The target is the co-chaperone DjlA N-terminal domain-containing protein from Chitinophagaceae: MRSFYNQATPTLTPIAPFSYVPSNEHAAWFAIAYTIACINGDISEEARKTFCKLITSKSFFSGHQTLDYFFELKKISDLLPPKEIIRAAARLINPENAPTLFCIIVEILLTKGYLTRKEENLLDYLSLRLALDDNLTDKITEVLLIKNKGNWIS

The starting design is a 78-residue minibinder: RRRRRRRRFRRLVEDLNENEIDFLIDLIFYLIISFKRARRRGDDGDDDVRSASFALEFLRFLAVDEGNEHAREALRAL

Below, names such as F70 always mean target residues, while binder residues go by position. The binder's second helix lies across a hydrophobic patch (F30, Y34, F51, C52, L67, F70, F71) bordered by R48, K49, K53, K74 and a loop running from S62 to Q65. All structures and binding changes come from a model's predictions, and none is measured. Each step is compared with the parent, the best design so far.

Should we worry about L to F at position 16, which touches F70 and K74, with Y to P at 30, which touches K49, C52, K53 and T56? Yes, predicted binding worsens sharply. The phenylalanine adds F71, but position 30 loses steady contact and serine 34 loses its hydrogen bond to T56. Proline probably distorts the helix, though either substitution could contribute.

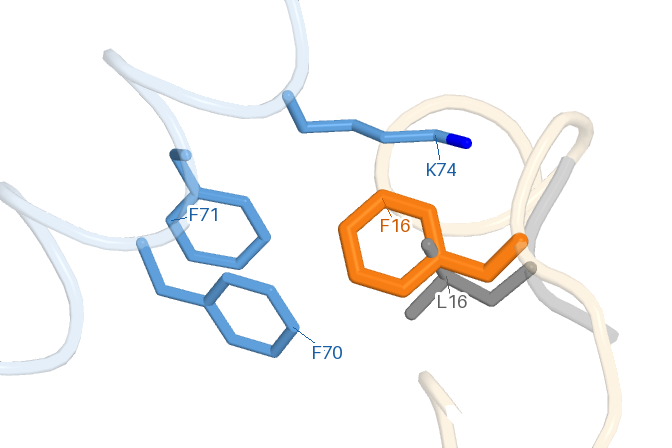
L to F at position 16 near F70, F71 and K74, with the old side chain gray, the new orange and target residues blue. Each close-up shows one of several predicted models, with close polar atoms joined by dashes; the text follows the consensus of the predictions, so the two can differ.

Is it neutral to change R to S at position 5, off the interface, L to Q at 12, against F71, and Y to F at 30, beside C52 and T56? Yes, in the model, and the parent stays. Glutamine still meets F71, and phenylalanine keeps the tyrosine's packing. The lost hydrogen bond to T56 seems dispensable.

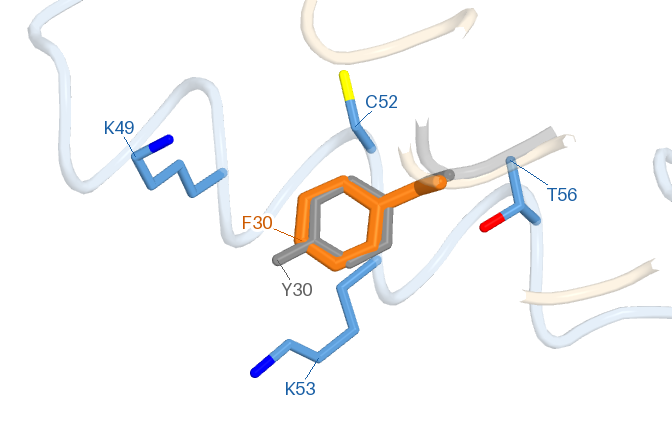
Y to F at position 30, with K49, C52, K53 and T56.

Is N to V at position 19, beside D42, favourable together with F to L at 23, nestled among F30, Y34, I43, R48, F51, C52 and F70? It is predicted to be neutral. Valine only grazes G41 and I43, while leucine retains Y34, R48, F51 and F70, apparently enough hydrophobic packing here.

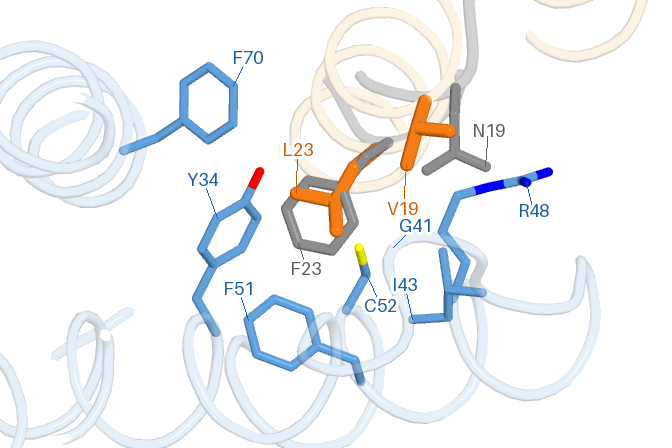
F to L at position 23 and N to V at 19, with Y34, I43, R48, F51 and F70.

Might Y to D at position 30 and S to A at 34, both hydrogen-bonded to T56, spoil binding alongside D to S at 48, which brushes G63? No, predicted binding holds. Aspartate hydrogen-bonds to the K53 backbone, alanine skims T56 and serine has no steady partner. Position 30 seems not to need a ring.

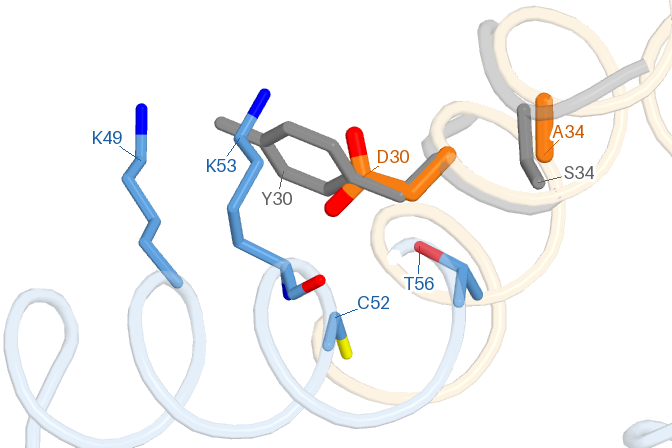
Y to D at position 30 and S to A at 34, with K49, C52, K53 and T56.

Is it neutral to combine L to F at position 24, on F70 and F71, L to E at 27, on F30, C52, T66, L67 and F70, and Y to Q at 30, by T56? No, the prediction is far worse, and the model cannot place the binder reliably. Burying a charge at 27 is a plausible cause, but is not tested alone.

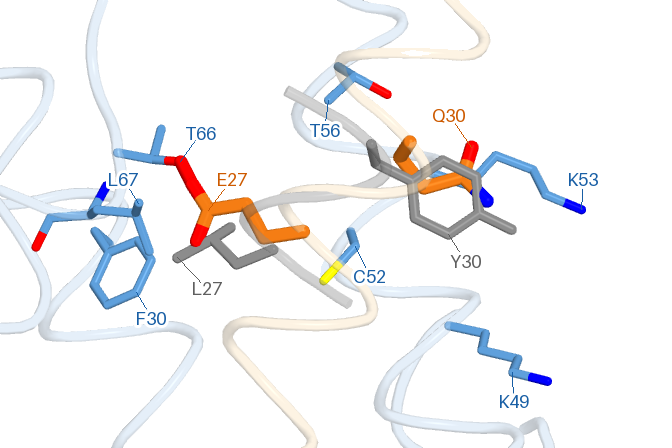
L to E at position 27 and Y to Q at 30, with F30, C52, T56 and L67.

Do L to F at position 16 and L to I at 24, both leucines touching F70, favour binding? No, they are predicted to be strongly unfavourable. No dependable bound structure emerges, so contacts cannot explain it. Both substitutions stay hydrophobic, suggesting that shape matters.

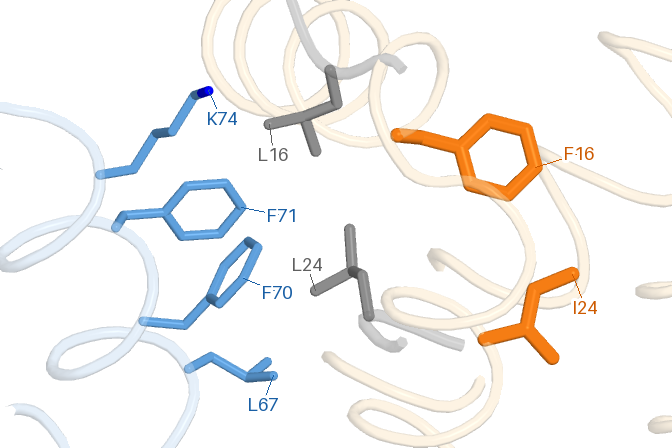
L to I at position 24 and L to F at 16, overlaid on the parent's pose, with L67, F70, F71 and K74.

Is there a risk in F to E at position 23, in the pocket by Y34 and F51, with L to F at 24, on F70 and F71? Yes, predicted binding falls steeply. Glutamate hydrogen-bonds to Y34 but abandons F30, F51, C52 and F70, while the new phenylalanine adds L67. A carboxylate probably suits this greasy pocket poorly, though position 24 may share the blame.

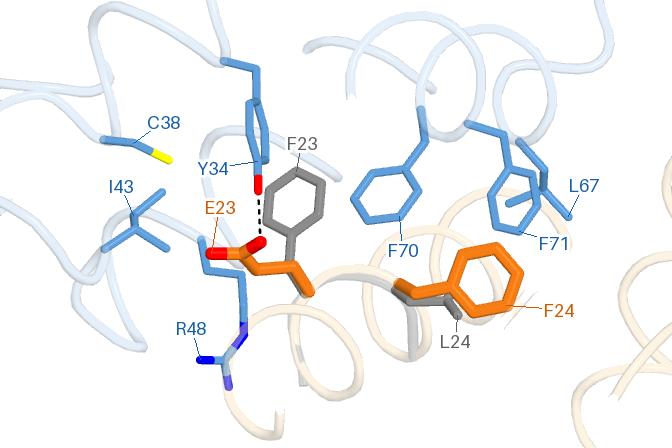
F to E at position 23 and L to F at 24, with Y34, R48, F70 and F71.

Is D to K at position 26, salt-bridged to R48 and K49, neutral when paired with Y to F at 30, by C52 and T56? Yes, by prediction. Phenylalanine packs as before and lysine finds E45. The new salt bridge may offset the charge reversal.

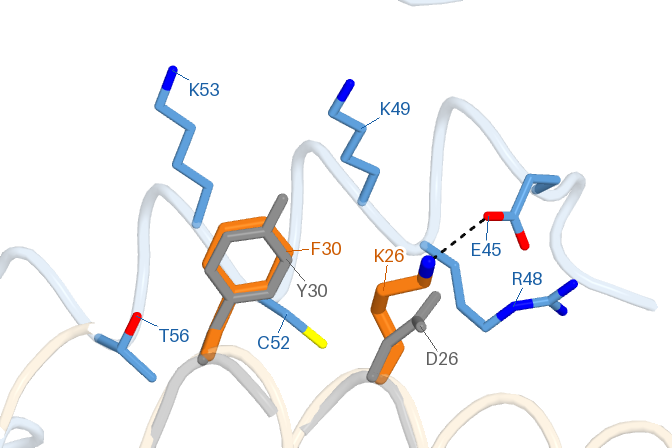
Y to F at position 30 and D to K at 26, with E45, R48, K49 and T56.

Is it favourable to change R to Y at position 8 and A to R at 38, neither in steady contact, plus L to Q at 12, on F71? Yes, predicted binding improves, and all three enter the new parent. Tyrosine hydrogen-bonds to D68, glutamine keeps F71, arginine brushes S62, and serine 51 engages G63 and H64. A broader interface may explain the gain, but no substitution is isolated.

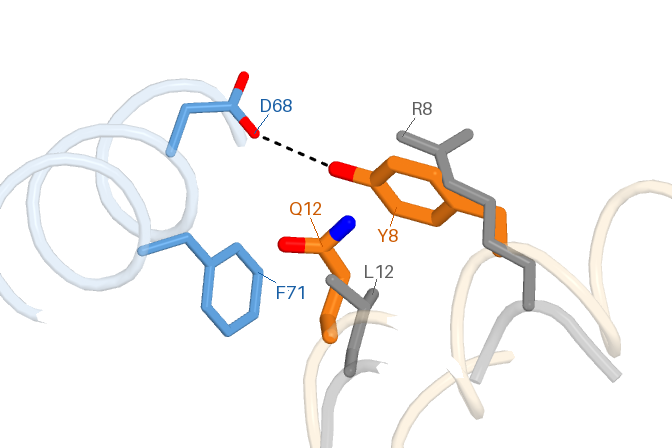
R to Y at position 8 and L to Q at 12, with D68 and F71.

Should we fear shrinking D to S at position 26, paired with R48 and K49, Y to G at 30, over C52 and T56, and F to L at 58, on L67 and F71? No, the model sees little change, and the parent stays. Serine hydrogen-bonds to R48, leucine keeps both partners and glycine hardly reaches T56. Even the side chain at 30 seems optional.

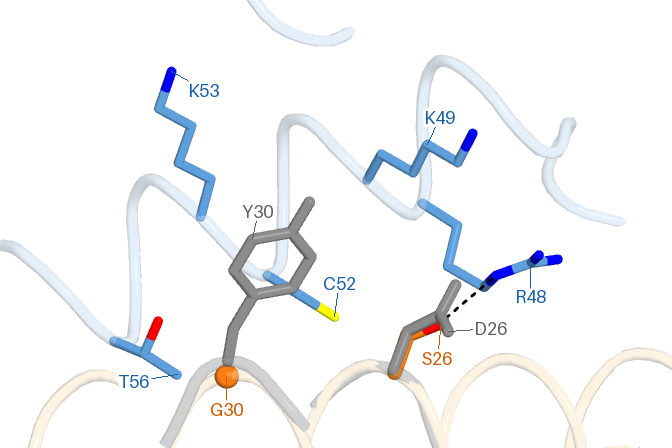
D to S at position 26 and Y to G at 30, with R48, K49, C52 and T56.

Can we call it neutral to change L to F at position 24, on F70 and F71, L to I at 27, on F30, C52, T66 and L67, and H to F at 70, grazing R48? No, predicted binding is far worse. Phenylalanine 24 adds L67, isoleucine trades C52 and T66 for F70, and position 70 stays peripheral. Reshaping the central leucines probably upsets the fit.

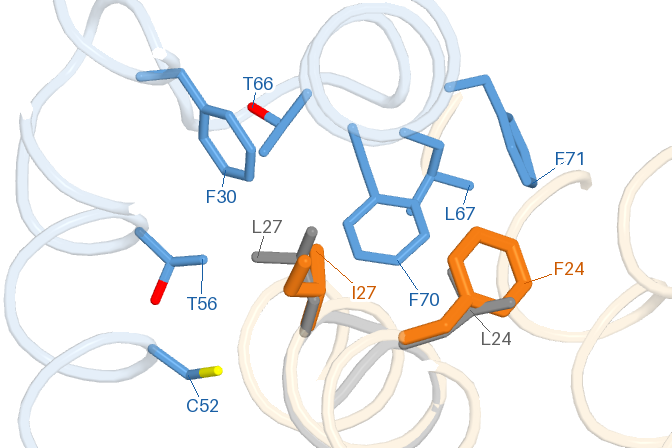
L to I at position 27 and L to F at 24, with F30, C52, L67, F70 and F71.

Does binding benefit from L to F at position 31, against T56, S62, T66 and L67, with R to E at 38 and D to Q at 48, both grazing S62? No, it is predicted to weaken. Glutamate hydrogen-bonds to S62 and glutamine meets G63, but phenylalanine loses L67 and makes only glancing contacts. The ring may be too bulky here.

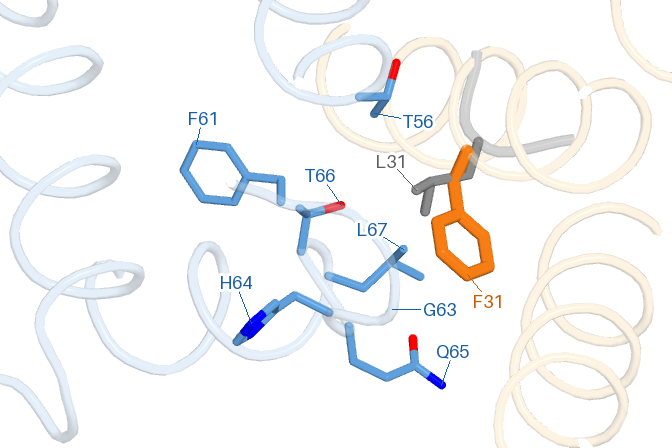
L to F at position 31, with T56, H64, Q65, T66 and L67.

Could we lose binding through Y to W at position 8, bonded to D68, L to I at 31, between T56 and L67, and S to T at 51, on G63 and H64? The prediction suggests not, scarcely moving. Tryptophan shifts to F71, isoleucine keeps only L67 and threonine hydrogen-bonds to Q65. These edges seem adaptable.

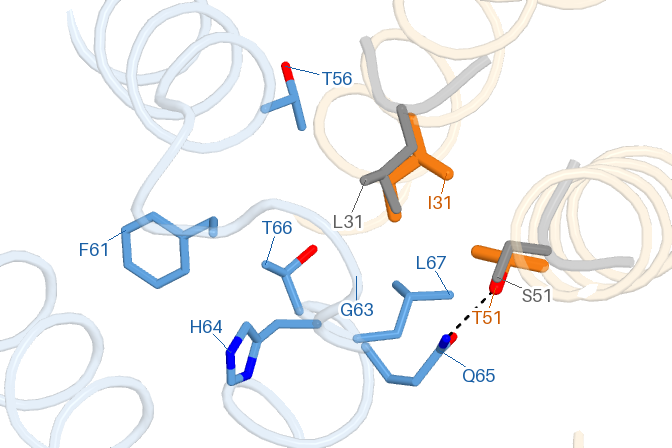
L to I at position 31 and S to T at 51, with T56, H64, Q65 and L67.

Is Y to I at position 8, the partner of D68, neutral alongside L to I at 31, between T56 and L67? Yes, in the model. Position 8 loses steady contact and 31 again holds L67. The D68 hydrogen bond therefore looks unnecessary.

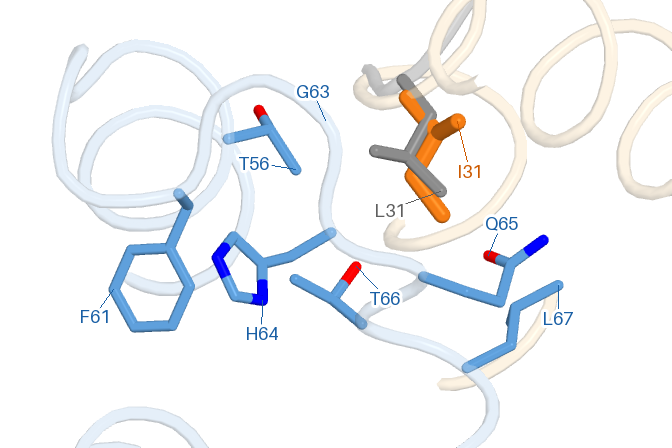
L to I at position 31, with T56, T66 and L67.

Is it helpful to change E to F at position 20, salt-bridged to K74, F to L at 23, in the Y34 pocket, and L to F at 31, on T56 and L67? No, predicted binding drops sharply. The ring at 20 meets Y34, F70 and K74, but the salt bridge goes and position 31 again leaves L67. Leucine 23 packs as when it was tolerated, casting suspicion on the other two.

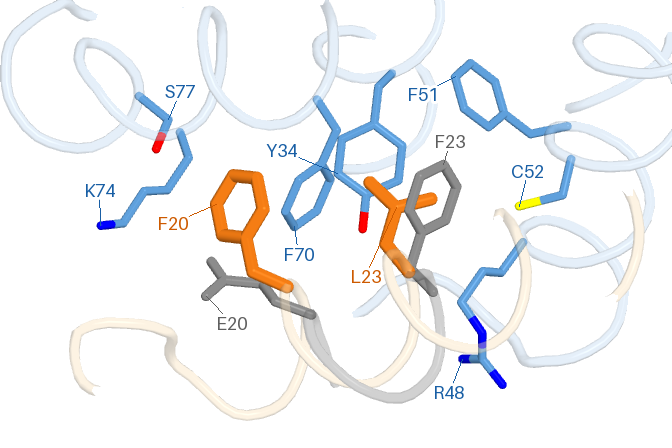
F to L at position 23 and E to F at 20, with Y34, F51, F70 and K74.

Should we worry about I to A at position 28, on L67, with S to V at 51, on G63 and H64? No, predicted binding improves, and both enter the new parent. Alanine still touches L67, valine adds packing and a backbone hydrogen bond at Q65, and aspartates 47 and 48 engage the same loop. Together the substitutions may seat the binder more snugly.

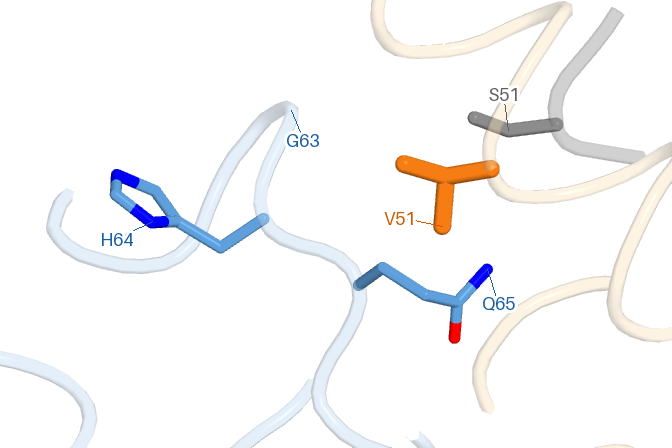
S to V at position 51, with G63, H64 and Q65.

Is it neutral to change L to G at position 16, on F70 and K74, L to K at 24, on F70 and F71, and R to K at 38, bonded to the T56 backbone? No, the prediction worsens. Glycine loses contact, lysine 24 lies against both rings and lysine 38 switches to S62. Poorer hydrophobic cover around F70 is a likely cost.

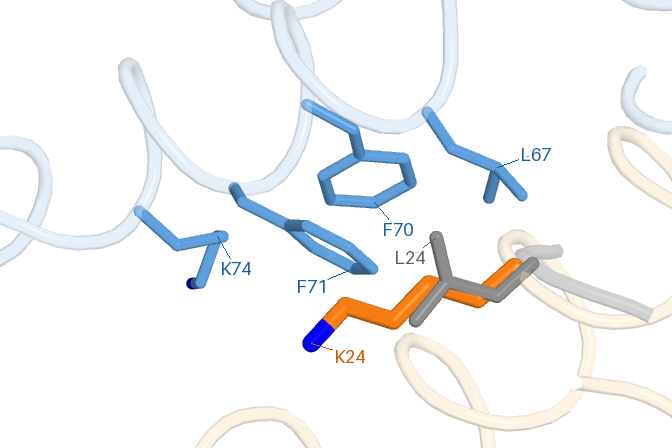
L to K at position 24, with L67, F70, F71 and K74.

Are D to Y at position 22, by R48, L to F at 24, on F70 and F71, and F to M at 54, on Q65 and L67, favourable? No, predicted binding declines. The new rings keep the old partners, while methionine loses L67. That loss may matter, as may replacing leucine 24 again, but the contacts do not settle it.

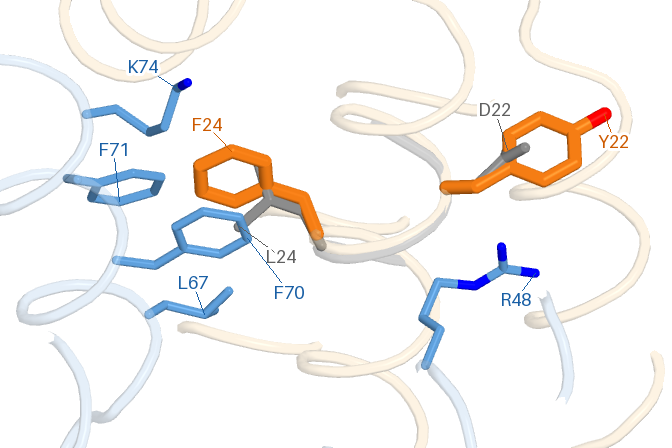
L to F at position 24 and D to Y at 22, with R48, F70 and F71.

The best design carries Y at position 8, Q at 12, A at 28, R at 38 and V at 51, and its modelled interface is confident and improves on the start: RRRRRRRYFRRQVEDLNENEIDFLIDLAFYLIISFKRRRRRGDDGDDDVRVASFALEFLRFLAVDEGNEHAREALRAL

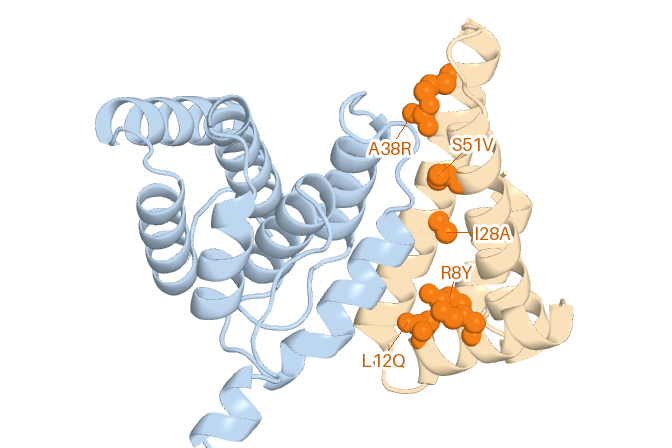
The final complex, with the target pale blue, the binder pale orange and side chains changed from the start as orange spheres.

For this target, the predictions favour a closely fitted hydrophobic core. That means leucine at positions 16 and 24 against F70, leucine at 27 against F30 and L67, phenylalanine or perhaps leucine at 23, and leucine or isoleucine at 31. Every step replacing leucine 16, 24 or 27 fares worse, although always with other substitutions present. Glutamate 20 facing K74 and phenylalanine 54 on L67 look worth keeping, and alanine 28 with valine 51 is favoured, apparently through closer contact with the S62 to Q65 loop. Positions 8, 26 and 30 accept varied side chains. The predictions argue against charges in the core, rings at 16, 24 or 31, and proline at 30.